# Nanobody swaps against a GFA family protein from Hyphomicrobiales

Target sequence: MSAPHKVSCHCGHIQLEVTAELSEVFECNCSICSRTGFLHWYVPPEAVRLVTERRKLSTYVWRSVTGGQHFCPICGVAVIRTSTQYSPPVSVNARCIEGIDLAALTIHHFDGKNLIP

Starting nanobody (VHH): EVQLVESGGGLVQPGGSLRLSCAASGRTSEIHDYAWFRQAPGQEREFVAGIEEFFKIELYADSVRGRFTNSRDNSKNTLYLQMNSLRAEDTAVYYCAASTEGETLYDPPSRDFDYWGQGTLVTVSS

Predicted complex (target, then binder):
């Protein structure tokens, strides 16, 4: 029933479509999330269609993730994060949803600072 | 242009363990997805476990979750399937498969895989 959400970095180099319900997102206060502002929309991997080839993304990995934070190497915007520690193992940065009204979302706050970041 | 060769199959007792290997050669840098499938006599080939290489997404069929583990040796272009707590119903020919393309991040039940190995037989005697 729902149309796909278009997701992109700032410069348009990275583009995705996500077909999943968008009503709840998660904000984490851990060291990386507090610096990036990444707003987690957890989605199943099959809901994400790659418009842009995956190799156009750059990846930052730190000790507590398995896949990493995937970002545009041109404009620096983080678009996807993946980890086996997530369930589902994919989160999309809701700030990158084209036309998003962040005020309309239910934002849940994690205390990730007291977990291994 | 990608070749896959499975090994590690054999005869094992129920409750035992085996580790399957899938050696990949050729243009392996283009592989996005690996998967293990299995086929028992008289049954259709079924998905067992998979990994998407770029995003490091791992998936498992419900029947093997908690017992089987994917792993990868990046320096050797080899995918492993560690199979623990084996049961008679795990008896099958196991196939390694790989794909260089995909519309989604990973959807192994519906994905067409481009490359397949020859298979390796796993027999769990009751």
């Amino acid at each position: 029933m729902s149309a796909p959400h278009k997701v992109s970095c700032h410069c348009g180099h990275i583009q995705l479509e996500v077909t999943a319900e968008l009503s709840e997102v998660f904000e984490c206060n851990c060291s990386i999330c507090s610096r990036t502002g990444f707003l987690h929309w957890y989605v199943p991997p099959e809901a994400v269609r790659l418009v842009t080839e995956r190799r156009k993304l750059s990846t930052y990995v730190w000790r507590s993730v398995t896949g990493g934070q995937h970002f545009c190497p041109i404009c620096g915007v983080a678009v996807i994060r993946t980890s086996t520690q997530y369930s589902p193992p994919v989160s999309v940065n809701a700030r990158c949803i084209e036309g998003i009204d962040l005020a309309a979302l239910t934002i849940h706050h994690f205390d990730g600072k007291n977990l291994i970041p | 242009e990608v070749q896959l060769v499975e090994s590690g199959g054999g005869l094992v007792q129920p409750g035992g363990s085996l580790r399957l290997s899938c050696a990949a050669s050729g243009r392996t840098s283009e592989i996005h997805d690996y998967a293990w499938f299995r086929q028992a006599p008289g049954q259709e080939r079924e998905f067992v476990a998979g990994i998407e290489e770029f995003f490091k997404i791992e998936l498992y069929a419900d029947s093997v979750r908690g017992r089987f583990t994917n792993s990868r040796d990046n320096s050797k272009n080899t995918l492993y399937l560690q199979m623990n707590s084996l049961r008679a119903e795990d008896t099958a020919v196991y196939y390694c498969a790989a794909s260089t393309e995909g519309e989604t991040l990973y959807d192994p039940p519906s994905r067409d895989f481009d490359y397949w190995g020859q298979g390796t037989l796993v027999t769990v005697s009751s």

Residues are numbered sequentially along each chain, not by an antibody scheme. The site on the target includes strand residues V48, R49, L50, H70, I80, T82 and V90, the helical pairs P45/E46 and R54/R55, and loop residues such as L57, G67 and T84. It mixes nonpolar surface with charged side chains and exposed backbone.

In the starting nanobody, CDR1 lies against target R54 and R55. In CDR2, E52 forms a salt bridge with target R54, while F54 and F55 pack around target R54 and L57. CDR3 residues 103 to 105 run along the target's V48 to L50 strand, making backbone hydrogen bonds with it.

All structures and outcomes here are computed, with effects on binding predicted by assessing modelled interfaces rather than measured. Each round alters the nanobody and is compared with the best design so far.

## Round 1: H32D + D107H

H32, in CDR1, packs against target R54 and hydrogen-bonds to it. D107, in CDR3, only grazes target E46.

The variant is a poorer predicted binder, and both swaps are dropped. The model cannot place it reliably, so there are no new contacts to interpret. An aspartate near arginines looks reasonable, as does removing an acid near a glutamate, and the result does not show which swap is responsible.

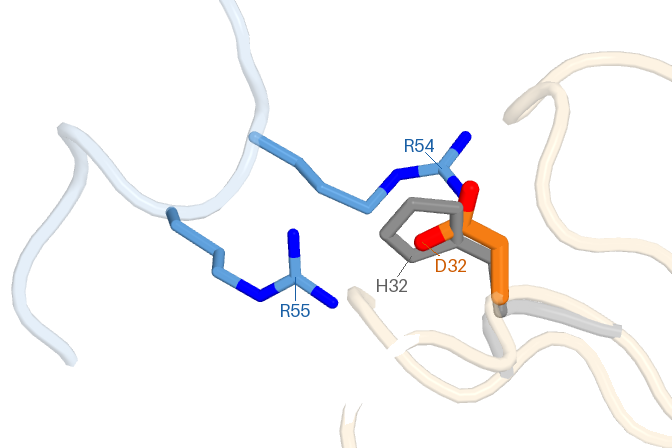
H32D laid onto the earlier design's pose beside target R54 and R55, with the old side chain gray, the new one orange and target residues blue. Each close-up shows one of several predicted models, with close polar atoms joined by dashes; the description keeps to bonds found in a majority of the models.

## Round 2: T104Y

T104 sits in the CDR3 segment that follows the target strand, where it touches target E46 and V48.

The modelled interface improves greatly, and T104Y is carried forward. Y104 packs on target V48 and R49, and its backbone hydrogen-bonds to target R54. Elsewhere in the nanobody, E101 comes to rest against R54 while H32 loses its hold on it. A broad aromatic ring can probably cover the valine and the long arginine side chain in a way that threonine cannot.

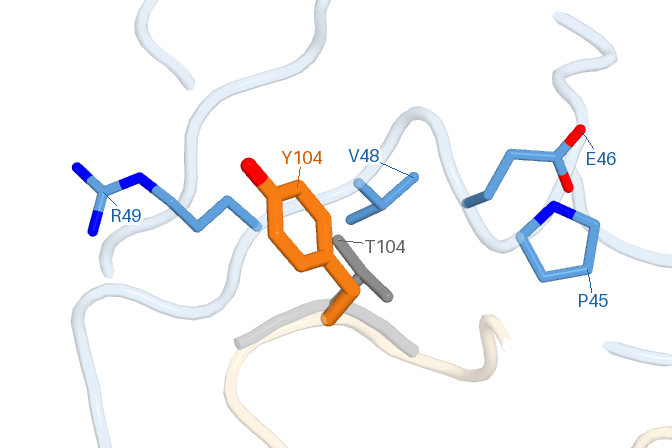
T104Y with target P45, E46, V48 and R49.

## Round 3: E101D

E101, in CDR3, now packs on target R54. Aspartate keeps its charge but is one methylene shorter.

By the model, this variant is far less likely to bind, and E101 stays. No dependable pose emerges. Since the charge is unchanged, the likely issue is reach or geometry: glutamate may be long enough to lie along the arginine where aspartate falls short.

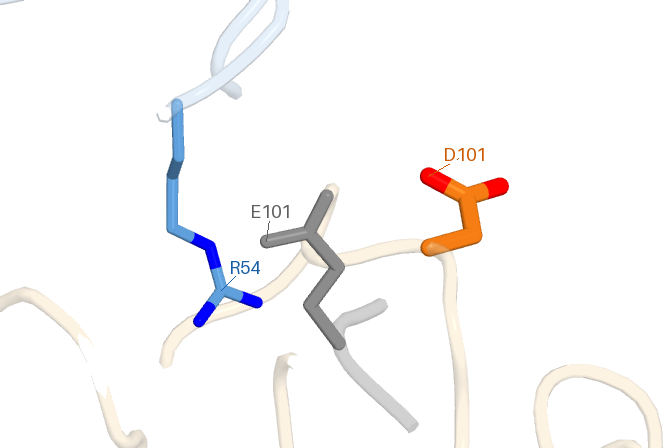
E101D beside target R54.

## Round 4: F55L + D107N

F55, in CDR2, nestles among target L50, R54, L57, H70 and T82, with a backbone hydrogen bond to T82. D107 rests against target E46, close to a charge like its own.

The pair makes a much poorer predicted binder and is discarded. Its placement on the target is uncertain. Leucine may fill the largely nonpolar hollow less well than a flat phenyl ring, although an effect of D107N cannot be excluded.

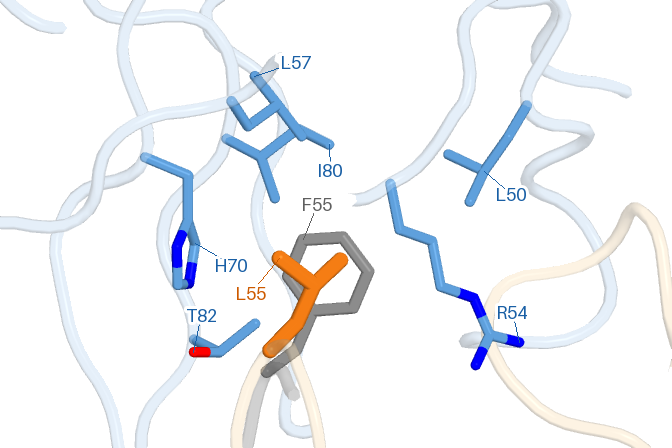
F55L among target L50, R54, L57, H70, I80 and T82.

## Round 5: H32D + K56R

H32 has had no lasting contact with the target since round 2. K56, in CDR2, packs on target G67.

The new design is more likely to bind, by the model, and both swaps are kept. D32 packs on target R54 and forms a salt bridge with R55. R56 touches target V61 as well as G67, and hydrogen-bonds to the G67 backbone. The nanobody's D33 gains a salt bridge with target R54, and E101 adds packing on target E53 and a hydrogen bond to the R54 backbone.

Either swap could contribute, since an acid complements the arginine pair and a guanidinium group suits an exposed backbone carbonyl. H32D also appeared in round 1, but with a different partner swap and before Y104, so its value may depend on that context.

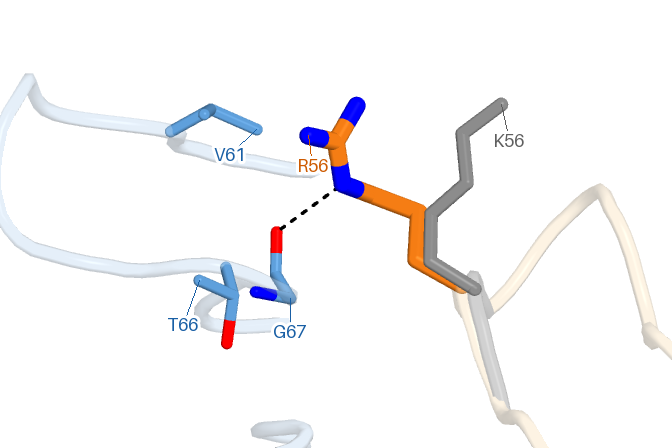
K56R with target V61, T66 and G67.

## Round 6: E103L + Y106L

In CDR3, E103 packs on target R49, forms a salt bridge with it and pairs backbone to backbone with target L50. Y106 makes a backbone hydrogen bond with target E46.

The modelled interface deteriorates sharply, so neither swap is kept. L103 retains the backbone bond to L50 but loses R49, and L106 merely brushes target P45 and E46. The nanobody's D33, R56 and E101 also lose contacts, though G102 gains a backbone bond to target R54. Losing both the charge pair and the backbone bond to E46 plausibly loosens CDR3, but the swaps cannot be weighed separately.

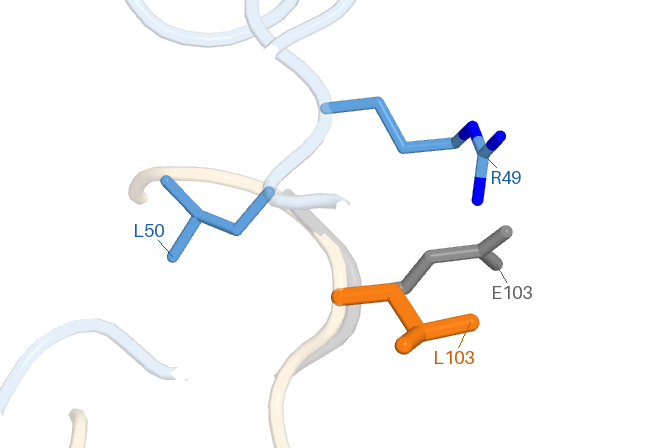
E103L beside target R49 and L50.

## Round 7: R56P + Y104T

R56 lies on target V61 and G67 and hydrogen-bonds to the G67 backbone. Y104 covers target V48 and R49, and its swap restores the starting residue.

This is a far poorer predicted binder, and the best design so far stands. The model finds no convincing pose. Giving up the tyrosine is probably costly, judging by round 2. Proline may add to the cost, because it cannot donate arginine's hydrogen bond and it restricts the loop next to F55.

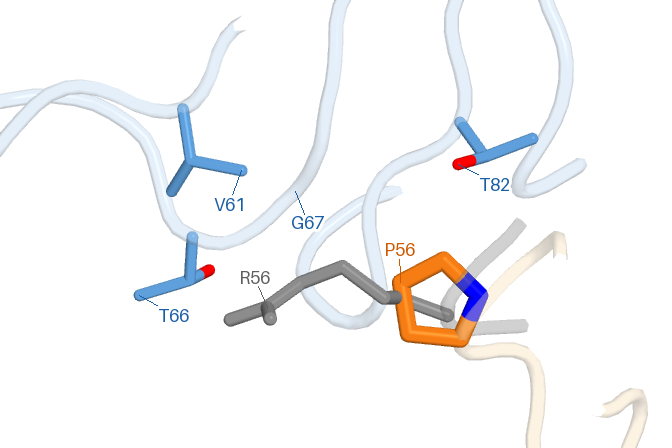
R56P with target V61, T66, G67 and T82.

## Round 8: T100V

T100, in CDR3, has no persistent contact with the target. Valine is similar in shape, with a methyl in place of the hydroxyl.

Predicted binding is essentially unchanged, and the swap is not adopted. V100 also stays clear of the target. Its neighbours shift: E101 gains a salt bridge with target R55 and stops packing on E53, G102 makes a backbone bond to target R54, and L105 reaches target I80. These added contacts bring no evident benefit.

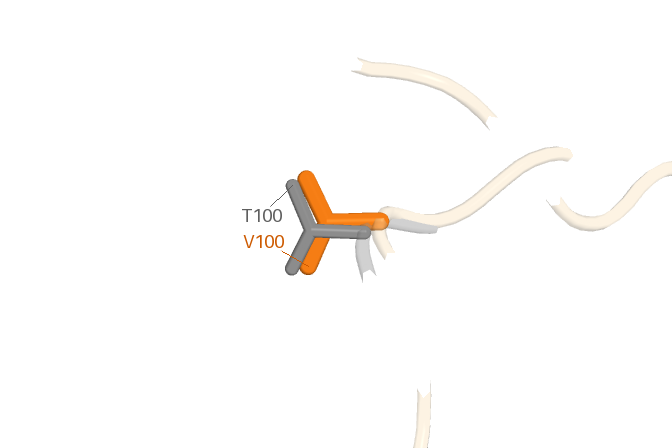
T100V, with no target residue near enough to be drawn.

## Round 9: Y104K

Y104 packs on target V48 and R49, with its backbone bonded to target R54.

With lysine here, the nanobody is much less likely to bind, by the model, so tyrosine stays. The variant has no reliable pose. Lysine lacks the ring's flat surface and would bring a positive charge close to R49, and either could explain the loss.

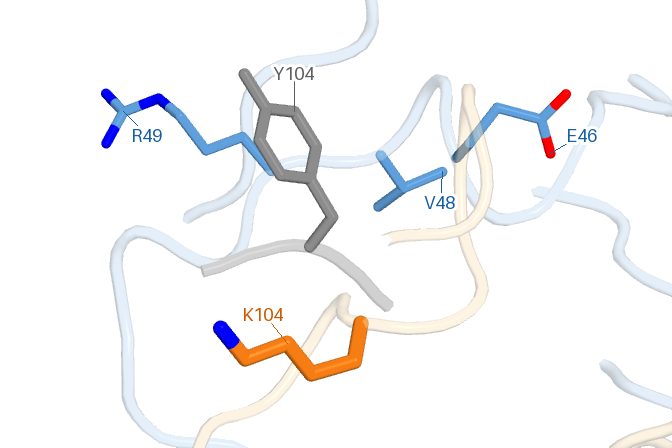
Y104K laid onto the earlier design's pose, with target E46, V48 and R49.

## Round 10: D32W + I57W + E101Y

D32 packs on target R54 and pairs with R55. I57, in CDR2, touches target T82, P89 and V90. E101 packs on target E53 and R54, holding R54 through a salt bridge and a hydrogen bond to its backbone.

The modelled interface deteriorates badly, and all three swaps are dropped. The model cannot settle on a placement. The swaps strip acids from around the arginine pair and put a bulky ring where isoleucine already fits, so lost charge pairing and crowding are both possible causes.

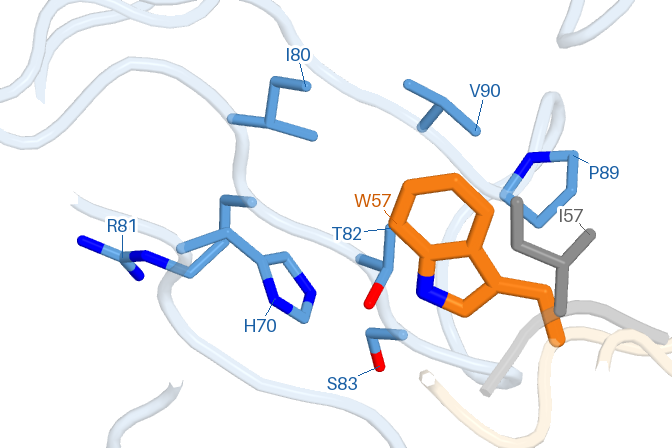
I57W laid onto the earlier design's pose, with target residues including T82, P89 and V90.

## Round 11: F55W + Y104L

F55 sits among target L50, R54, L57, H70 and I80, and Y104 lies over target V48 and R49.

A much poorer predicted binder results, and both original residues remain. Its pose is too uncertain to read. Tryptophan may be too large for the hollow, and leucine may cover the strand less well than tyrosine. Both ideas fit the earlier rounds, but this one isolates neither.

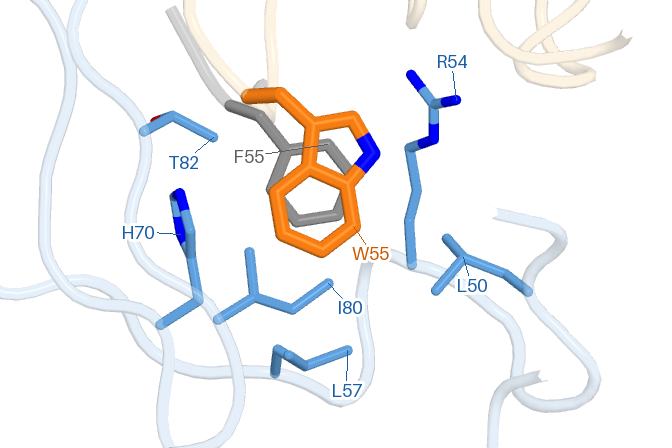
F55W among target L50, R54, L57, H70, I80 and T82.

## Round 12: I57V + T100V + Y106F

I57 packs on target T82, P89 and V90. T100 stands apart from the target, and Y106 bonds to target E46 through its backbone.

The modelled interface improves, and all three swaps are carried forward. V57 keeps T82 and P89 but no longer reaches V90, V100 makes no lasting contact, and F106 preserves the bond to E46. As in round 8, G102 bonds to target R54 and L105 reaches target I80. Meanwhile D33 loses its salt bridge with R54, and L105 leaves target L50.

These contacts do not clearly explain the gain. T100V alone made little difference, which points to I57V, Y106F or the combination.

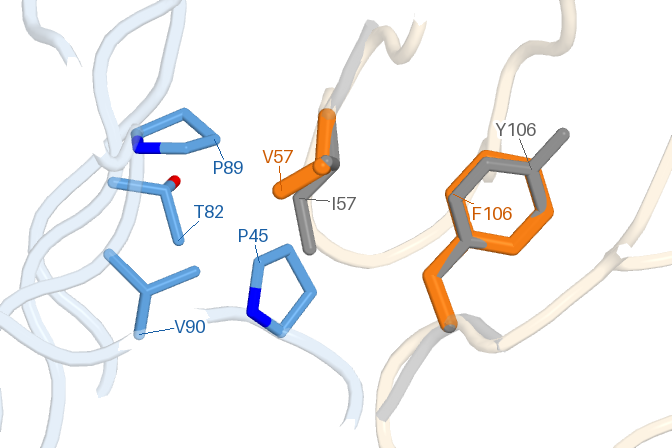
I57V and Y106F with target P45, T82, P89 and V90.

## Round 13: E30S + G102T + P108K

E30, in CDR1, only skims target R55. In CDR3, G102 hydrogen-bonds to target R54 through its backbone, and P108 has no regular contact.

The model rates this variant less likely to bind, and it is set aside. S30 still skims R55, and K108 just reaches target E46. T102 keeps the backbone bond and adds a hydrogen bond to R54, but neighbouring E101 loses its packing and salt bridge with that arginine. The trade may be unfavorable, even though E101 also moves away from the like charge of target E53.

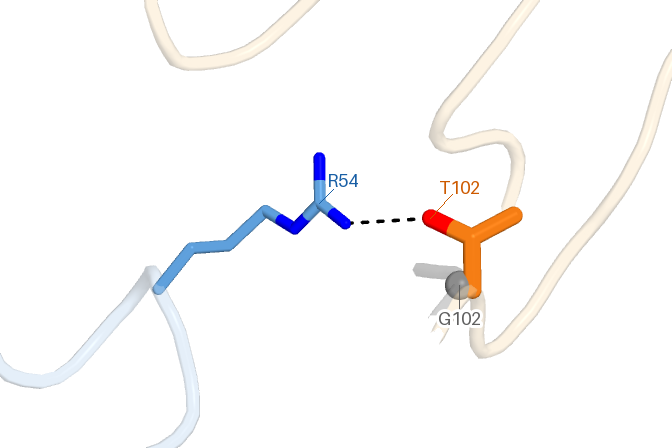
G102T beside target R54.

## Round 14: E58N + L59S

In CDR2, E58 packs on target T84 and L59 on target P45.

The variant is a poorer predicted binder, so both swaps are dropped. N58 makes only glancing contact with target T84 and P89, S59 has no lasting contact, and R56 loses target V61. The shorter side chains probably give up useful packing at this edge of the site.

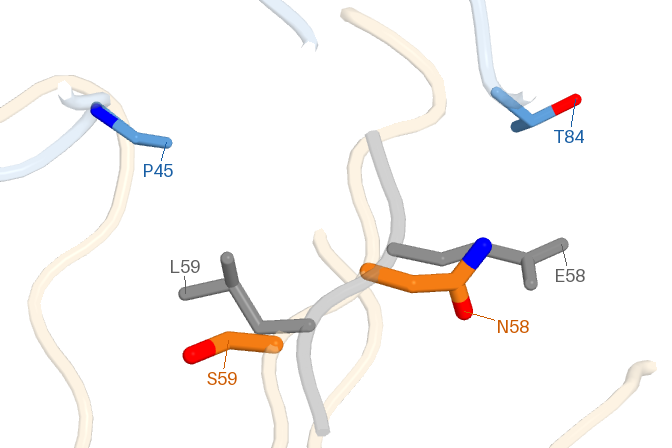
E58N and L59S with target P45 and T84.

## Round 15: G102T + P108K + S110P

G102 makes its backbone bond to target R54. P108 and S110, also in CDR3, have no consistent contact with the target.

The modelled interface deteriorates, and none of the swaps is kept. T102 again adds a hydrogen bond to R54, K108 forms a salt bridge with target E46, and P110 stays off the target. As in round 13, E101 loses its packing and salt bridge with R54. Threonine may displace E101 or restrict a turn that glycine allows, but P108K is present both times and could also reshape the loop.

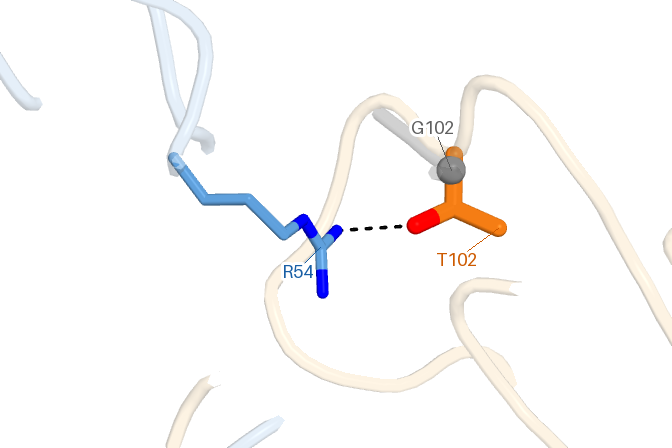
G102T next to target R54.

## The resulting design

The best design overall comes from round 12 and carries H32D + K56R + I57V + T100V + T104Y + Y106F. It is a far better predicted binder than the starting nanobody, and its interface is modelled with confidence.

Final sequence: EVQLVESGGGLVQPGGSLRLSCAASGRTSEIDDYAWFRQAPGQEREFVAGIEEFFRVELYADSVRGRFTNSRDNSKNTLYLQMNSLRAEDTAVYYCAASVEGEYLFDPPSRDFDYWGQGTLVTVSS

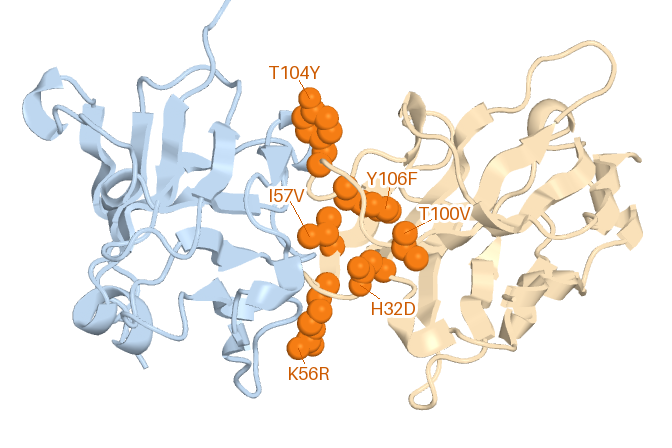
The final complex, with the target pale blue, the nanobody pale orange and side chains that differ from the start shown as orange spheres.

## What this target wants from a binder

The predictions favor acidic side chains around target R54 and R55, supplied by the nanobody's D32, E52 and E101. Position 101 appears to need glutamate's full length.

Along the target strand, they favor tyrosine at nanobody position 104, the clearest single gain, covering target V48 and R49. Beside it, E103 pairs with R49 and L105 packs on nonpolar surface, while the backbone at 103, 105 and 106 bonds to target L50, V48 and E46.

In CDR2, the favored design has F54 and F55 around target L57, arginine at 56 reaching the target G67 backbone, a compact aliphatic residue at 57, and E58 and L59 packing at the edge. Most of the evidence for these comes from combined swaps.

The predictions argue most directly against aspartate at nanobody position 101 and lysine at 104. With less certainty, they disfavor resizing F55, proline at 56, replacing the interface acids with nonpolar or aromatic residues, shortening 58 and 59, and G102T + P108K. A new hydrogen bond or salt bridge does not ensure a better predicted binder when an existing contact with target R54 is lost along the way.